# Reading a minibinder interface on a Cupriavidus DUF2188 protein

An arginine on one strand of the target is a busy meeting point: the starting binder packs against it, forms a salt bridge with it and makes a backbone hydrogen bond to it. Nearby, a target helix presents hydrophobic side chains followed by charged ones. The target is a DUF2188 domain-containing protein from Cupriavidus, possibly just one domain of it, and the binder is an 82-residue helical minibinder.

Target sequence: MTAPNIHVVLTAHNGWAVEVEGTDGATSHYPSLLEAVAAGEQKARLDGVELFIHGEDGAVRRHHDFRAKD

Starting binder sequence: SAEERLMREIERLARTEPDSERFAERAAGLLHAFFARALRRARRQGASRRELKAIEDRFLDVLQIVRDFIDRELARRRARAQ

Co-folded model of the target and the binder:
């Protein structure tokens, strides 16, 4: 279990980011929630980790587990 | 409704796309295309920030439904795979 989880967060007034958990500033930026979610889903699926989607208040609104089953 | 049609298309994809990775990818693609179109239409119609946020909130609600469906189908395939 070494791959970090992925977060989708609001960053600027109208921007969204895909952030890698446990790293400083390892982010990619997107102009919309939909684009950030698409990118975050792809990365979390490829890495086999969890995806957390945050609302404007910073609280987790949605979560999906892409980890392999045992 | 249009969301109901989206869900029926995703359910049909579960029955017609045997590759689990491609099924998940295509199902997510249908969801994203549907809401991208809704947001584009709303922006052309001059939607307020609040109205656009309402569409994004609905996207997150339907996303959860679609993710749960995908997970259930992938689990079903693993249970039946041999």
């Amino acid at each position: 279990m070494t791959a970090p989880n992925i977060h989708v967060v609001l960053t600027a007034h109208n921007g969204w980011a895909v952030e890698v958990e446990g790293t400083d500033g390892a982010t990619s930026h997107y102009p919309s929630l939909l684009e950030a979610v698409a990118a975050g889903e792809q990365k979390a699926r490829l890495d086999g980790v969890e995806l957390f989607i945050h609302g404007e208040d910073g609280a987790v609104r949605r979560h999906h587990d892409f980890r392999a089953k045992d | 409704s249009a969301e109901e049609r989206l869900m029926r298309e995703i359910e049909r994809l579960a029955r017609t796309e045997p590759d689990s990775e491609r099924f998940a990818e295509r199902a997510a693609g249908l969801l994203h295309a549907f809401f991208a179109r809704a947001l584009r239409r709303a922006r052309r119609q001059g939607a307020s920030r609040r109205e656009l946020k309402a569409i994004e909130d609905r996207f997150l609600d339907v996303l959860q439904i679609v993710r749960d469906f995908i997970d259930r189908e992938l689990a079903r395939r693993r249970a039946r795979a041999q």

Every verdict on binding comes from a prediction about the interface, so structures and outcomes alike are computed rather than measured.

At the start, binder helix 2 lays His32 and Leu39 against the target helix. Binder helix 3 touches that helix too, and runs along target strand residues Arg61 to His64. All mutations are in the binder, and each variant is compared with its parent, the best design so far.

## Where the target's helix meets its strands

The first variant changes leucine 60 to glutamine. The complex is predicted to hold together far less tightly than the parent's. Binder Leu60 on helix 3 packs against target Leu33, Ile53, Arg61 and Arg62, with a backbone hydrogen bond to Arg62. The variant has no reliable pose, so its contacts cannot be read, but a polar amide is probably a poor substitute in this largely hydrophobic spot.

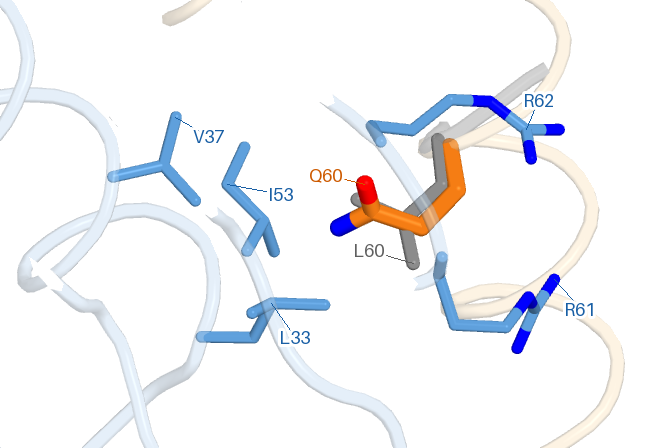
Leucine 60 to glutamine, overlaid on the parent's pose, with the old side chain gray, the new one orange and target Leu33, Val37, Ile53, Arg61 and Arg62 blue. In every panel, a dashed line is a polar contact in that particular model; some don't hold up in repeat predictions, and the text doesn't count them.

Next come leucine 39 to lysine on helix 2 and aspartate 57 to glutamate on helix 3. This variant is predicted to bind less strongly than the parent. Binder Leu39 rests on target Leu34, whereas Lys39 only grazes target Ser32. Binder Asp57 pairs with target Arg61, whereas Glu57 finds no lasting partner. Either loss could matter, and neither mutation is kept.

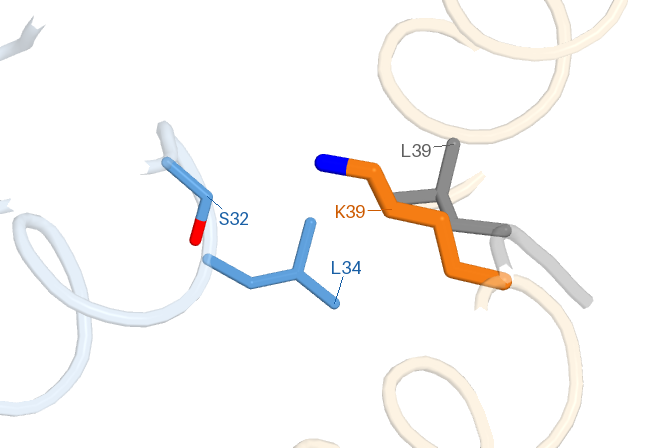
Leucine 39 to lysine, near target Ser32 and Leu34.

## Around target Glu41 and His64

Arginine 67 to methionine is paired with arginine 78 to lysine, both on helix 3. Predicted affinity is essentially unaltered, and the parent stays. Binder Arg67 packs against target His64 and Phe66, but lies near the like charge of target Arg45. Met67 removes that repulsion and retains only the His64 contact. Binder Lys78 packs against target Asp70 and hydrogen-bonds to its backbone, where Arg78 had no stable contact. Gains and losses may cancel.

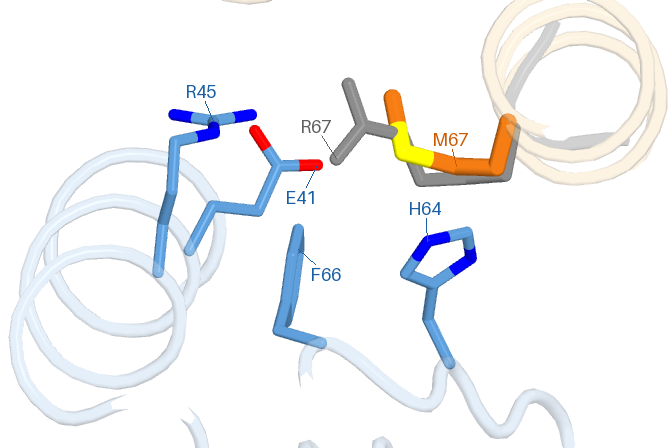
Arginine 67 to methionine, among target Glu41, Arg45, His64 and Phe66.

With arginine 67 to valine applied alone, predicted binding is reduced. Like methionine, binder Val67 touches target His64 but not Phe66, and here binder Gln64 also loses its packing against target Arg62. Removing the positive charge is evidently not enough. Valine is short and branches near the backbone, which may suit both this gap and the helix poorly.

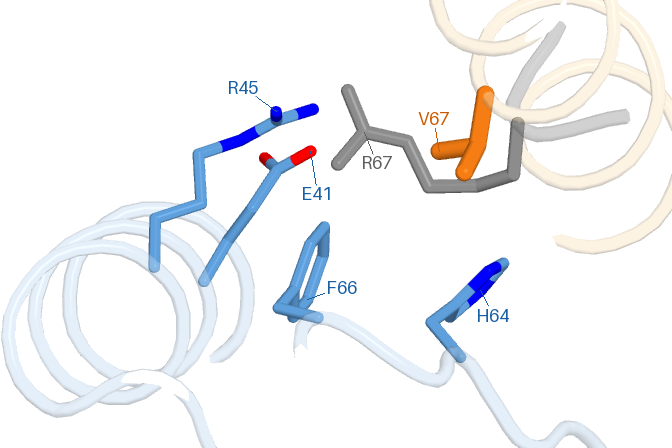
Arginine 67 to valine, among target Glu41, Arg45, His64 and Phe66.

Another variant combines alanine 28 to serine, on helix 2, with arginine 67 to histidine. For this binder, the pair is predicted to help binding. Binder Ala28 only brushes target Glu41, while Ser28 hydrogen-bonds to it. Binder His67 gives up the contact with target Phe66, but packs against and hydrogen-bonds to target Glu41 and His64, without arginine's charge conflict. Compact polar groups seem to suit this patch, although the credit cannot be divided here. This variant becomes the parent.

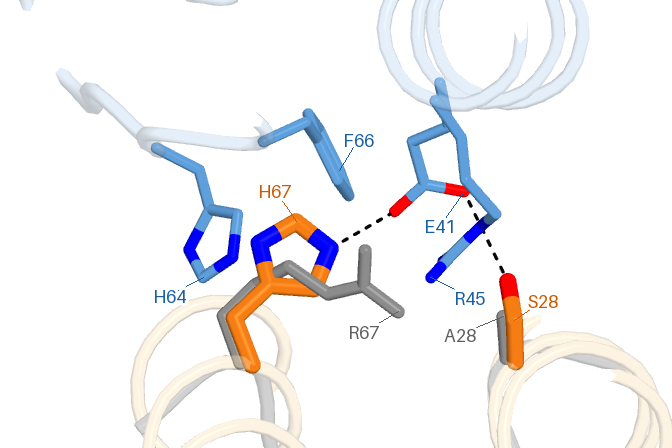
Arginine 67 to histidine and alanine 28 to serine, with target Glu41, Arg45, His64 and Phe66.

Alanine 36 to glycine, on helix 2, now accompanies the reversal of histidine 67 to arginine. The modelled complex is less tight than the parent's. Binder residue 36 scarcely reaches target Leu34 in either form. Binder Arg67 regains target Phe66, but loses histidine's hydrogen bonds and again sits near target Arg45. The bond from binder Ser28 to target Glu41 disappears as well.

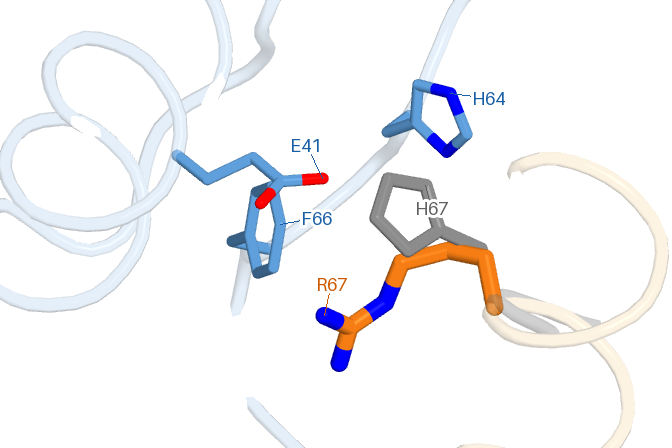
Histidine 67 to arginine, with target Glu41, His64 and Phe66.

When alanine 36 to glycine is assessed alone, the variant is predicted to bind about as strongly as the parent, and is not kept. The glancing contact with target Leu34 persists, and binder Leu60 loses its packing against target Arg61 at no apparent cost. This points to the return of binder Arg67 as the cause of the previous decline, and suggests that His67 helps Ser28 keep its hydrogen bond.

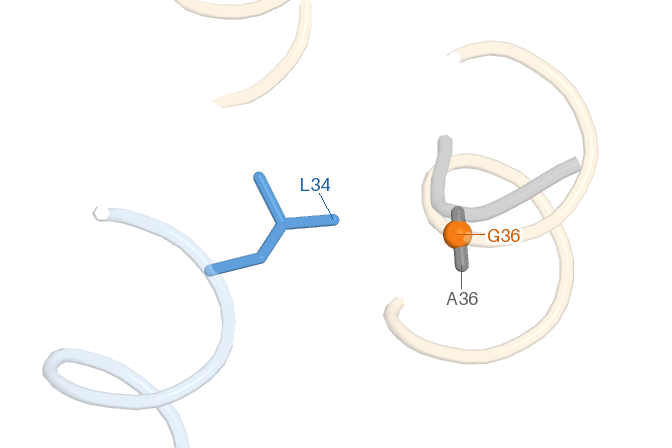
Alanine 36 to glycine, beside target Leu34.

## Helix 3 along the target's strands

Leucine 60 to glutamine is now combined with aspartate 71 to asparagine, farther along helix 3. Predicted affinity is severely compromised. Binder Gln60 touches only target Leu33, losing leucine's strand contacts and backbone hydrogen bond. Binder Asp71 hydrogen-bonds to target His64 in this parent, while Asn71 bonds to the backbone of target Asp65. New contacts elsewhere, including a salt bridge from binder Lys53 to target Glu56, do not compensate. Given its earlier result, glutamine probably accounts for much of the loss.

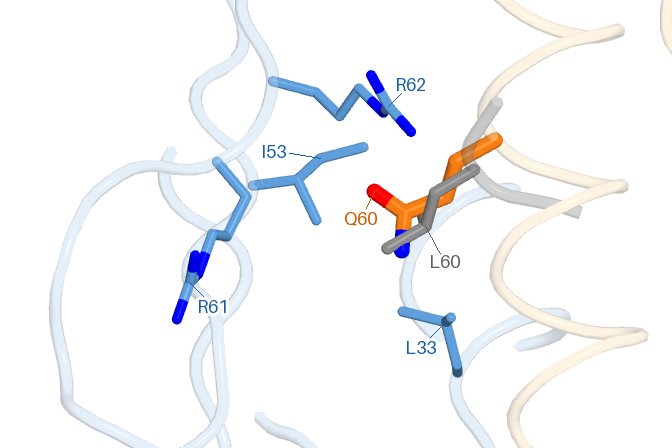
Leucine 60 to glutamine, with target Leu33, Ile53, Arg61 and Arg62.

With leucine 60 to methionine applied, binding is expected to be reduced. Binder Met60 keeps the packing against target Leu33, Ile53 and Arg62, and the backbone hydrogen bond, but not the Arg61 contact. Binder Leu63 gains contact with target His64, while binder Asp71 loses its bond to that residue and binder Lys53 leaves target Glu56. Methionine preserves the hydrophobic character, so the site appears to care about shape too.

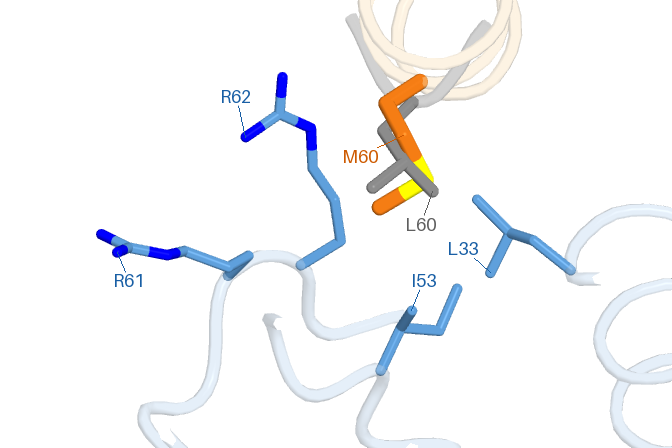
Leucine 60 to methionine, with target Leu33, Ile53, Arg61 and Arg62.

On its own, aspartate 71 to asparagine is predicted to hinder binding. The hydrogen bond to target His64 gives way to a faint touch on target Asp65. Binder His67 also lets go of target Glu41, although it gains target Phe66 and binder Leu63 gains target His64. A carboxylate is a stronger hydrogen-bond acceptor than an amide, and may hold this whole polar cluster in register. Binder Asp71 stays.

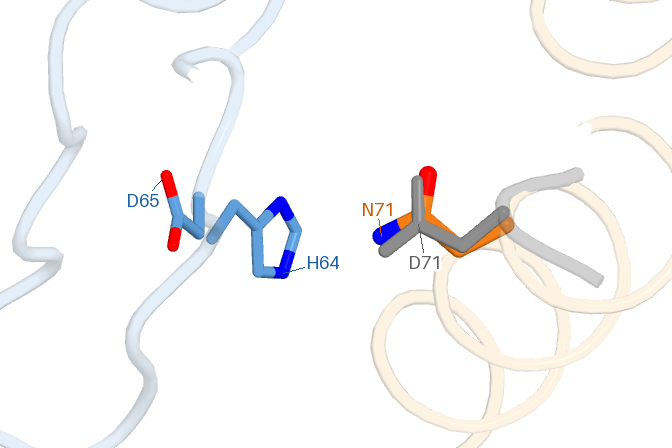
Aspartate 71 to asparagine, beside target His64 and Asp65.

## The target helix from Leu33 to Arg45

The next mutation is alanine 24 to glutamine, on helix 2. The complex is predicted to be tighter than the parent's. Binder Ala24 hardly reaches target Arg45, whereas Gln24 packs against it, and binder His32 gains a hydrogen bond to the backbone of target Leu34. A longer, neutral side chain plausibly spans the gap without repelling the arginine. Gln24 joins Ser28 and His67 in the new parent.

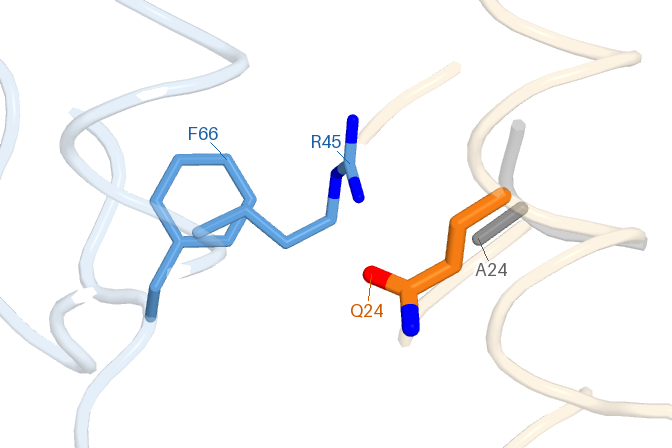
Alanine 24 to glutamine, with target Arg45 and Phe66.

Aspartate 57 to valine and phenylalanine 59 to leucine are made together on helix 3. Computed affinity is greatly compromised. In this parent, binder Asp57 only skims target Arg61, while binder Phe59 lies against target Leu34 and Val37. The variant cannot be placed with confidence, so no new contacts explain the result. Losing the broad aromatic ring is a plausible cause, but valine's weak preference for helices could contribute.

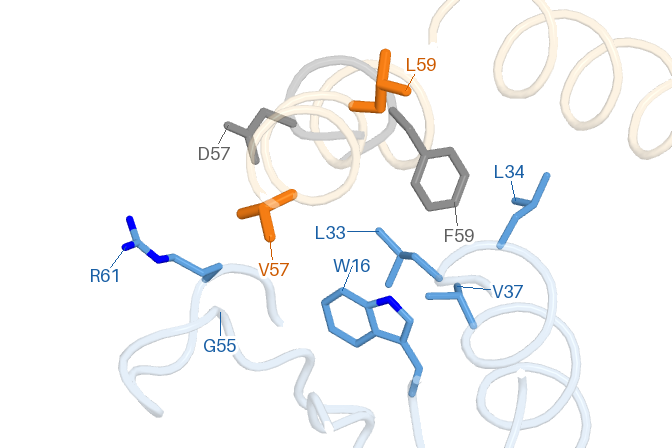
Phenylalanine 59 to leucine and aspartate 57 to valine, with target residues including Leu33, Leu34, Val37 and Arg61.

With leucine 60 to methionine applied to the current parent, predicted binding is again reduced. Binder Met60 retains target Ile53 and Arg62, including the backbone hydrogen bond, but loses target Leu33. A hydrogen bond gained between binder His67 and target His64 does not make up the difference. The lost contacts differ between the two methionine variants, yet both suggest that branched leucine fits better than a flexible, unbranched chain.

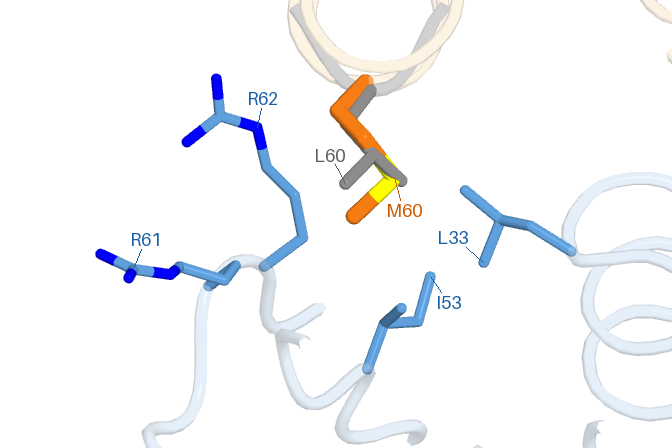
Leucine 60 to methionine, among target Leu33, Ile53, Arg61 and Arg62.

The following variant carries serine 28 to lysine and leucine 60 to tryptophan. Together they are predicted to hinder binding severely. In the parent, binder Ser28 bonds to target Glu41 and binder Leu60 nestles among target Leu33, Ile53 and Arg62. The variant yields no trustworthy pose. Tryptophan may be too bulky for its site, and lysine too long to replace serine despite its complementary charge, but their effects cannot be separated.

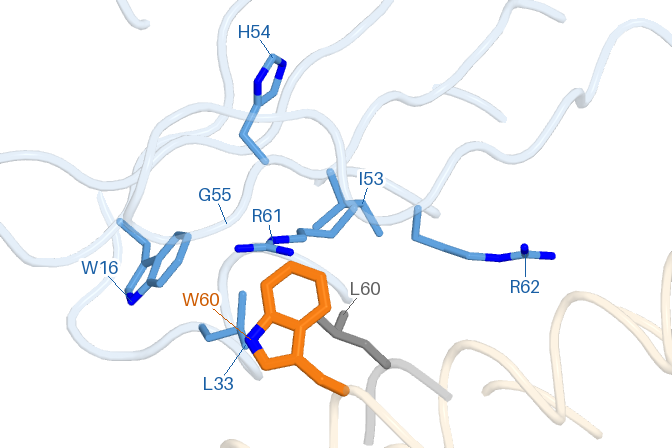
Leucine 60 to tryptophan, with target residues including Trp16, Leu33, Ile53 and Arg62.

Glutamine 24 to tyrosine is paired with phenylalanine 59 to leucine. The modelled complex is far less tight than the parent's. Binder Tyr24 still packs against target Arg45, but binder Leu59 makes no lasting contact where phenylalanine covered target Leu34 and Val37. Along helix 2, binder Ser28 and His32 lose their respective hydrogen bonds to target Glu41 and Leu34, and binder His32 and Phe35 pack against Leu34 in place of binder Leu39. Both Leu59 variants fare badly, which casts suspicion on the smaller side chain, though neither isolates it.

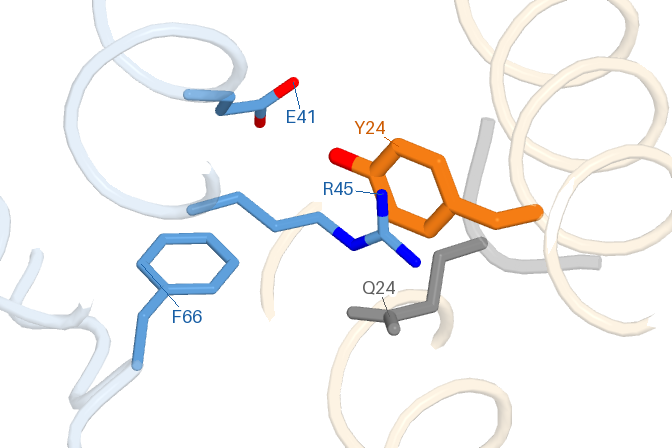
Glutamine 24 to tyrosine, with target Glu41, Arg45 and Phe66.

## Around target Leu34, Arg61 and Arg62

Glutamate 9 to arginine, on helix 1, is assessed together with alanine 36 to glycine. The variant is predicted to bind about as strongly as the parent, which stays. Binder residue 9 has no stable target contact with either charge, and binder residue 36 still only grazes target Leu34. Binder Lys53 slips off target Glu56 with little apparent consequence.

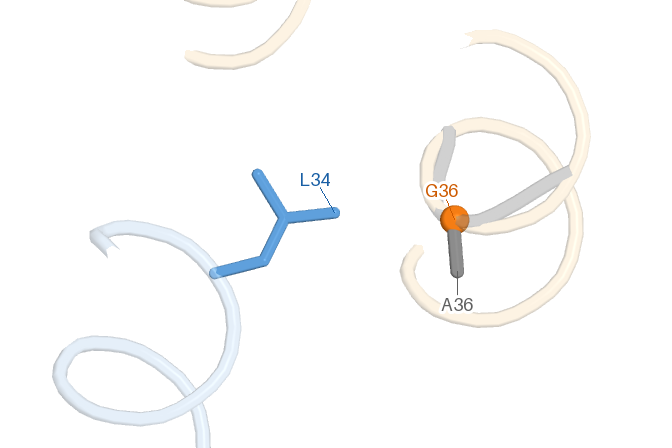
Alanine 36 to glycine, next to target Leu34.

For aspartate 61 to glutamate, on helix 3, predicted affinity is about the same. Binder Asp61 forms a salt bridge with target Arg62, which the longer Glu61 scarcely touches, and binder Lys53 again leaves target Glu56. Salt bridges near solvent often contribute little because water competes for both charges, which may be the case here. The mutation is not kept.

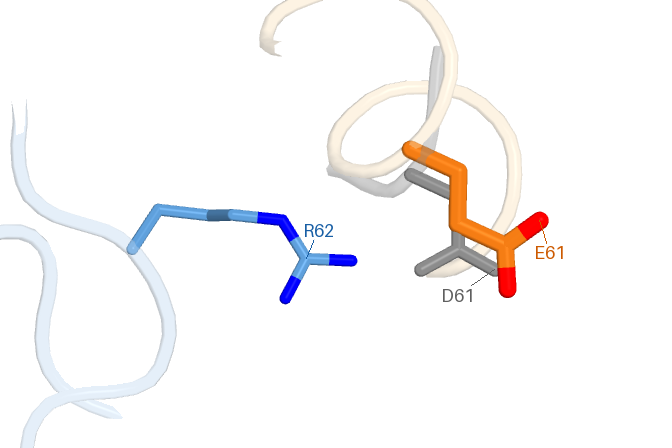
Aspartate 61 to glutamate, beside target Arg62.

With aspartate 57 to glutamate applied alone, predicted binding is maintained and the parent stays. Binder Glu57 turns a slight contact with target Arg61 into a salt bridge. Binder Lys53 trades packing for a salt bridge with target Glu56, while binder His67 loses its packing against target Glu41. The added charge pairs bring no net gain. Although the parents differ, this suggests that Lys39 was the costly partner when the two mutations came together.

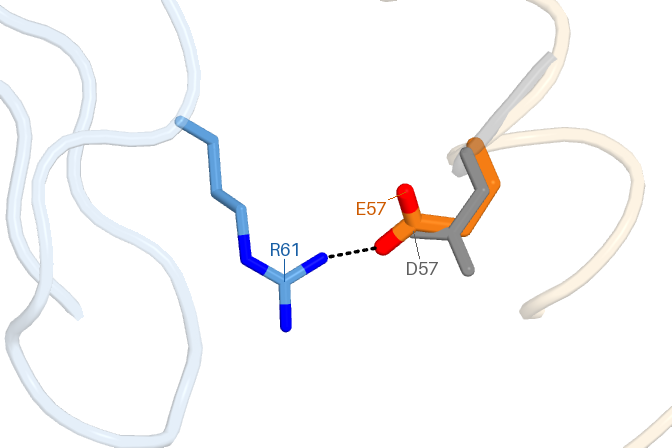
Aspartate 57 to glutamate, beside target Arg61.

On helix 2, the next variant changes leucine 39 to tyrosine. For this binder, the mutation is predicted to help binding, and it is carried forward. Binder Tyr39 rests on target Leu34, as leucine did. Binder His32 gains packing against target Glu41 but loses its bond to the Leu34 backbone. Binder Lys53 leaves target Glu56, which now lies near the binder's own Glu56. These mixed changes do not clearly explain the gain, though the broader ring may cover target Leu34 more fully.

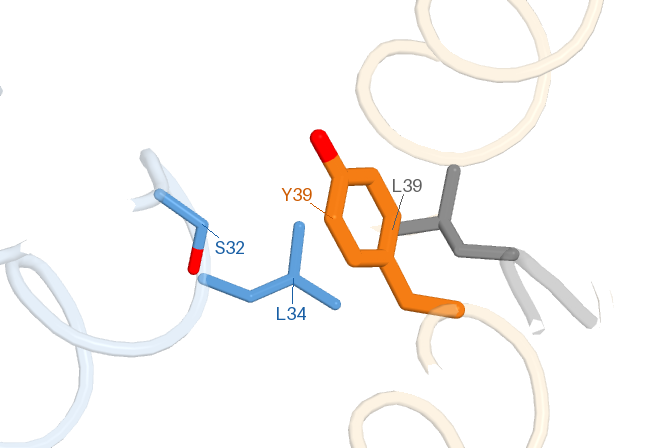
Leucine 39 to tyrosine, near target Ser32 and Leu34.

## The interface as a whole

The best design overall carries alanine 24 to glutamine, alanine 28 to serine, leucine 39 to tyrosine and arginine 67 to histidine. It is predicted to bind far better than the starting design, and its interface is modelled with confidence.

Final binder sequence: SAEERLMREIERLARTEPDSERFQERASGLLHAFFARAYRRARRQGASRRELKAIEDRFLDVLQIVHDFIDRELARRRARAQ

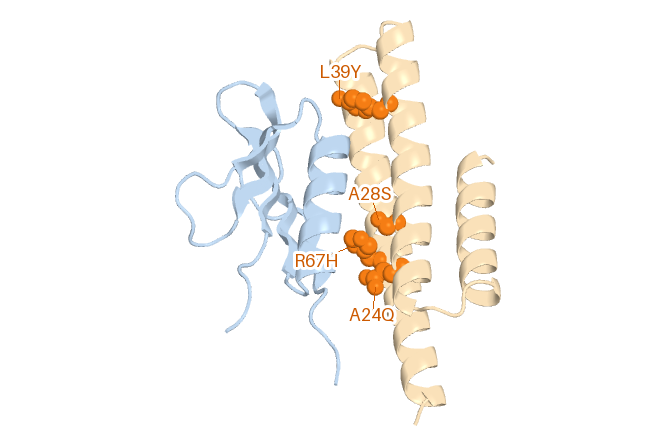
The final complex, with the target pale blue, the binder pale orange and the side chains that differ from the start shown as orange spheres.

The predictions favor a closely fitted hydrophobic center. Leucine at binder position 60, against target Leu33, Ile53 and Arg62, is preferred to both methionine and glutamine. Aromatic rings are favored over target Leu34: tyrosine at binder position 39 and, on less direct evidence, phenylalanine at 59, which also covers target Val37.

Beside that center, they favor a polar network. Binder Ser28, His32 and His67 hydrogen-bond to target Glu41, binder Asp71 bonds to target His64, and binder Gln24 reaches target Arg45. The evidence is clearest for Gln24, His67 and Asp71, since Ser28 is never tested alone and His32 is never changed. Binder positions 57 and 61 accept either acidic side chain, and positions 9 and 36 tolerate the changes tried.

The predictions argue against glutamine or methionine at binder position 60, arginine or valine at 67, and asparagine at 71. Paired mutations also cast doubt on lysine at 39, leucine at 59, and the combination of lysine at 28 with tryptophan at 60. Overall, they favor well-fitted packing and hydrogen bonds around target Glu41 and His64 over extra salt bridges along the strands.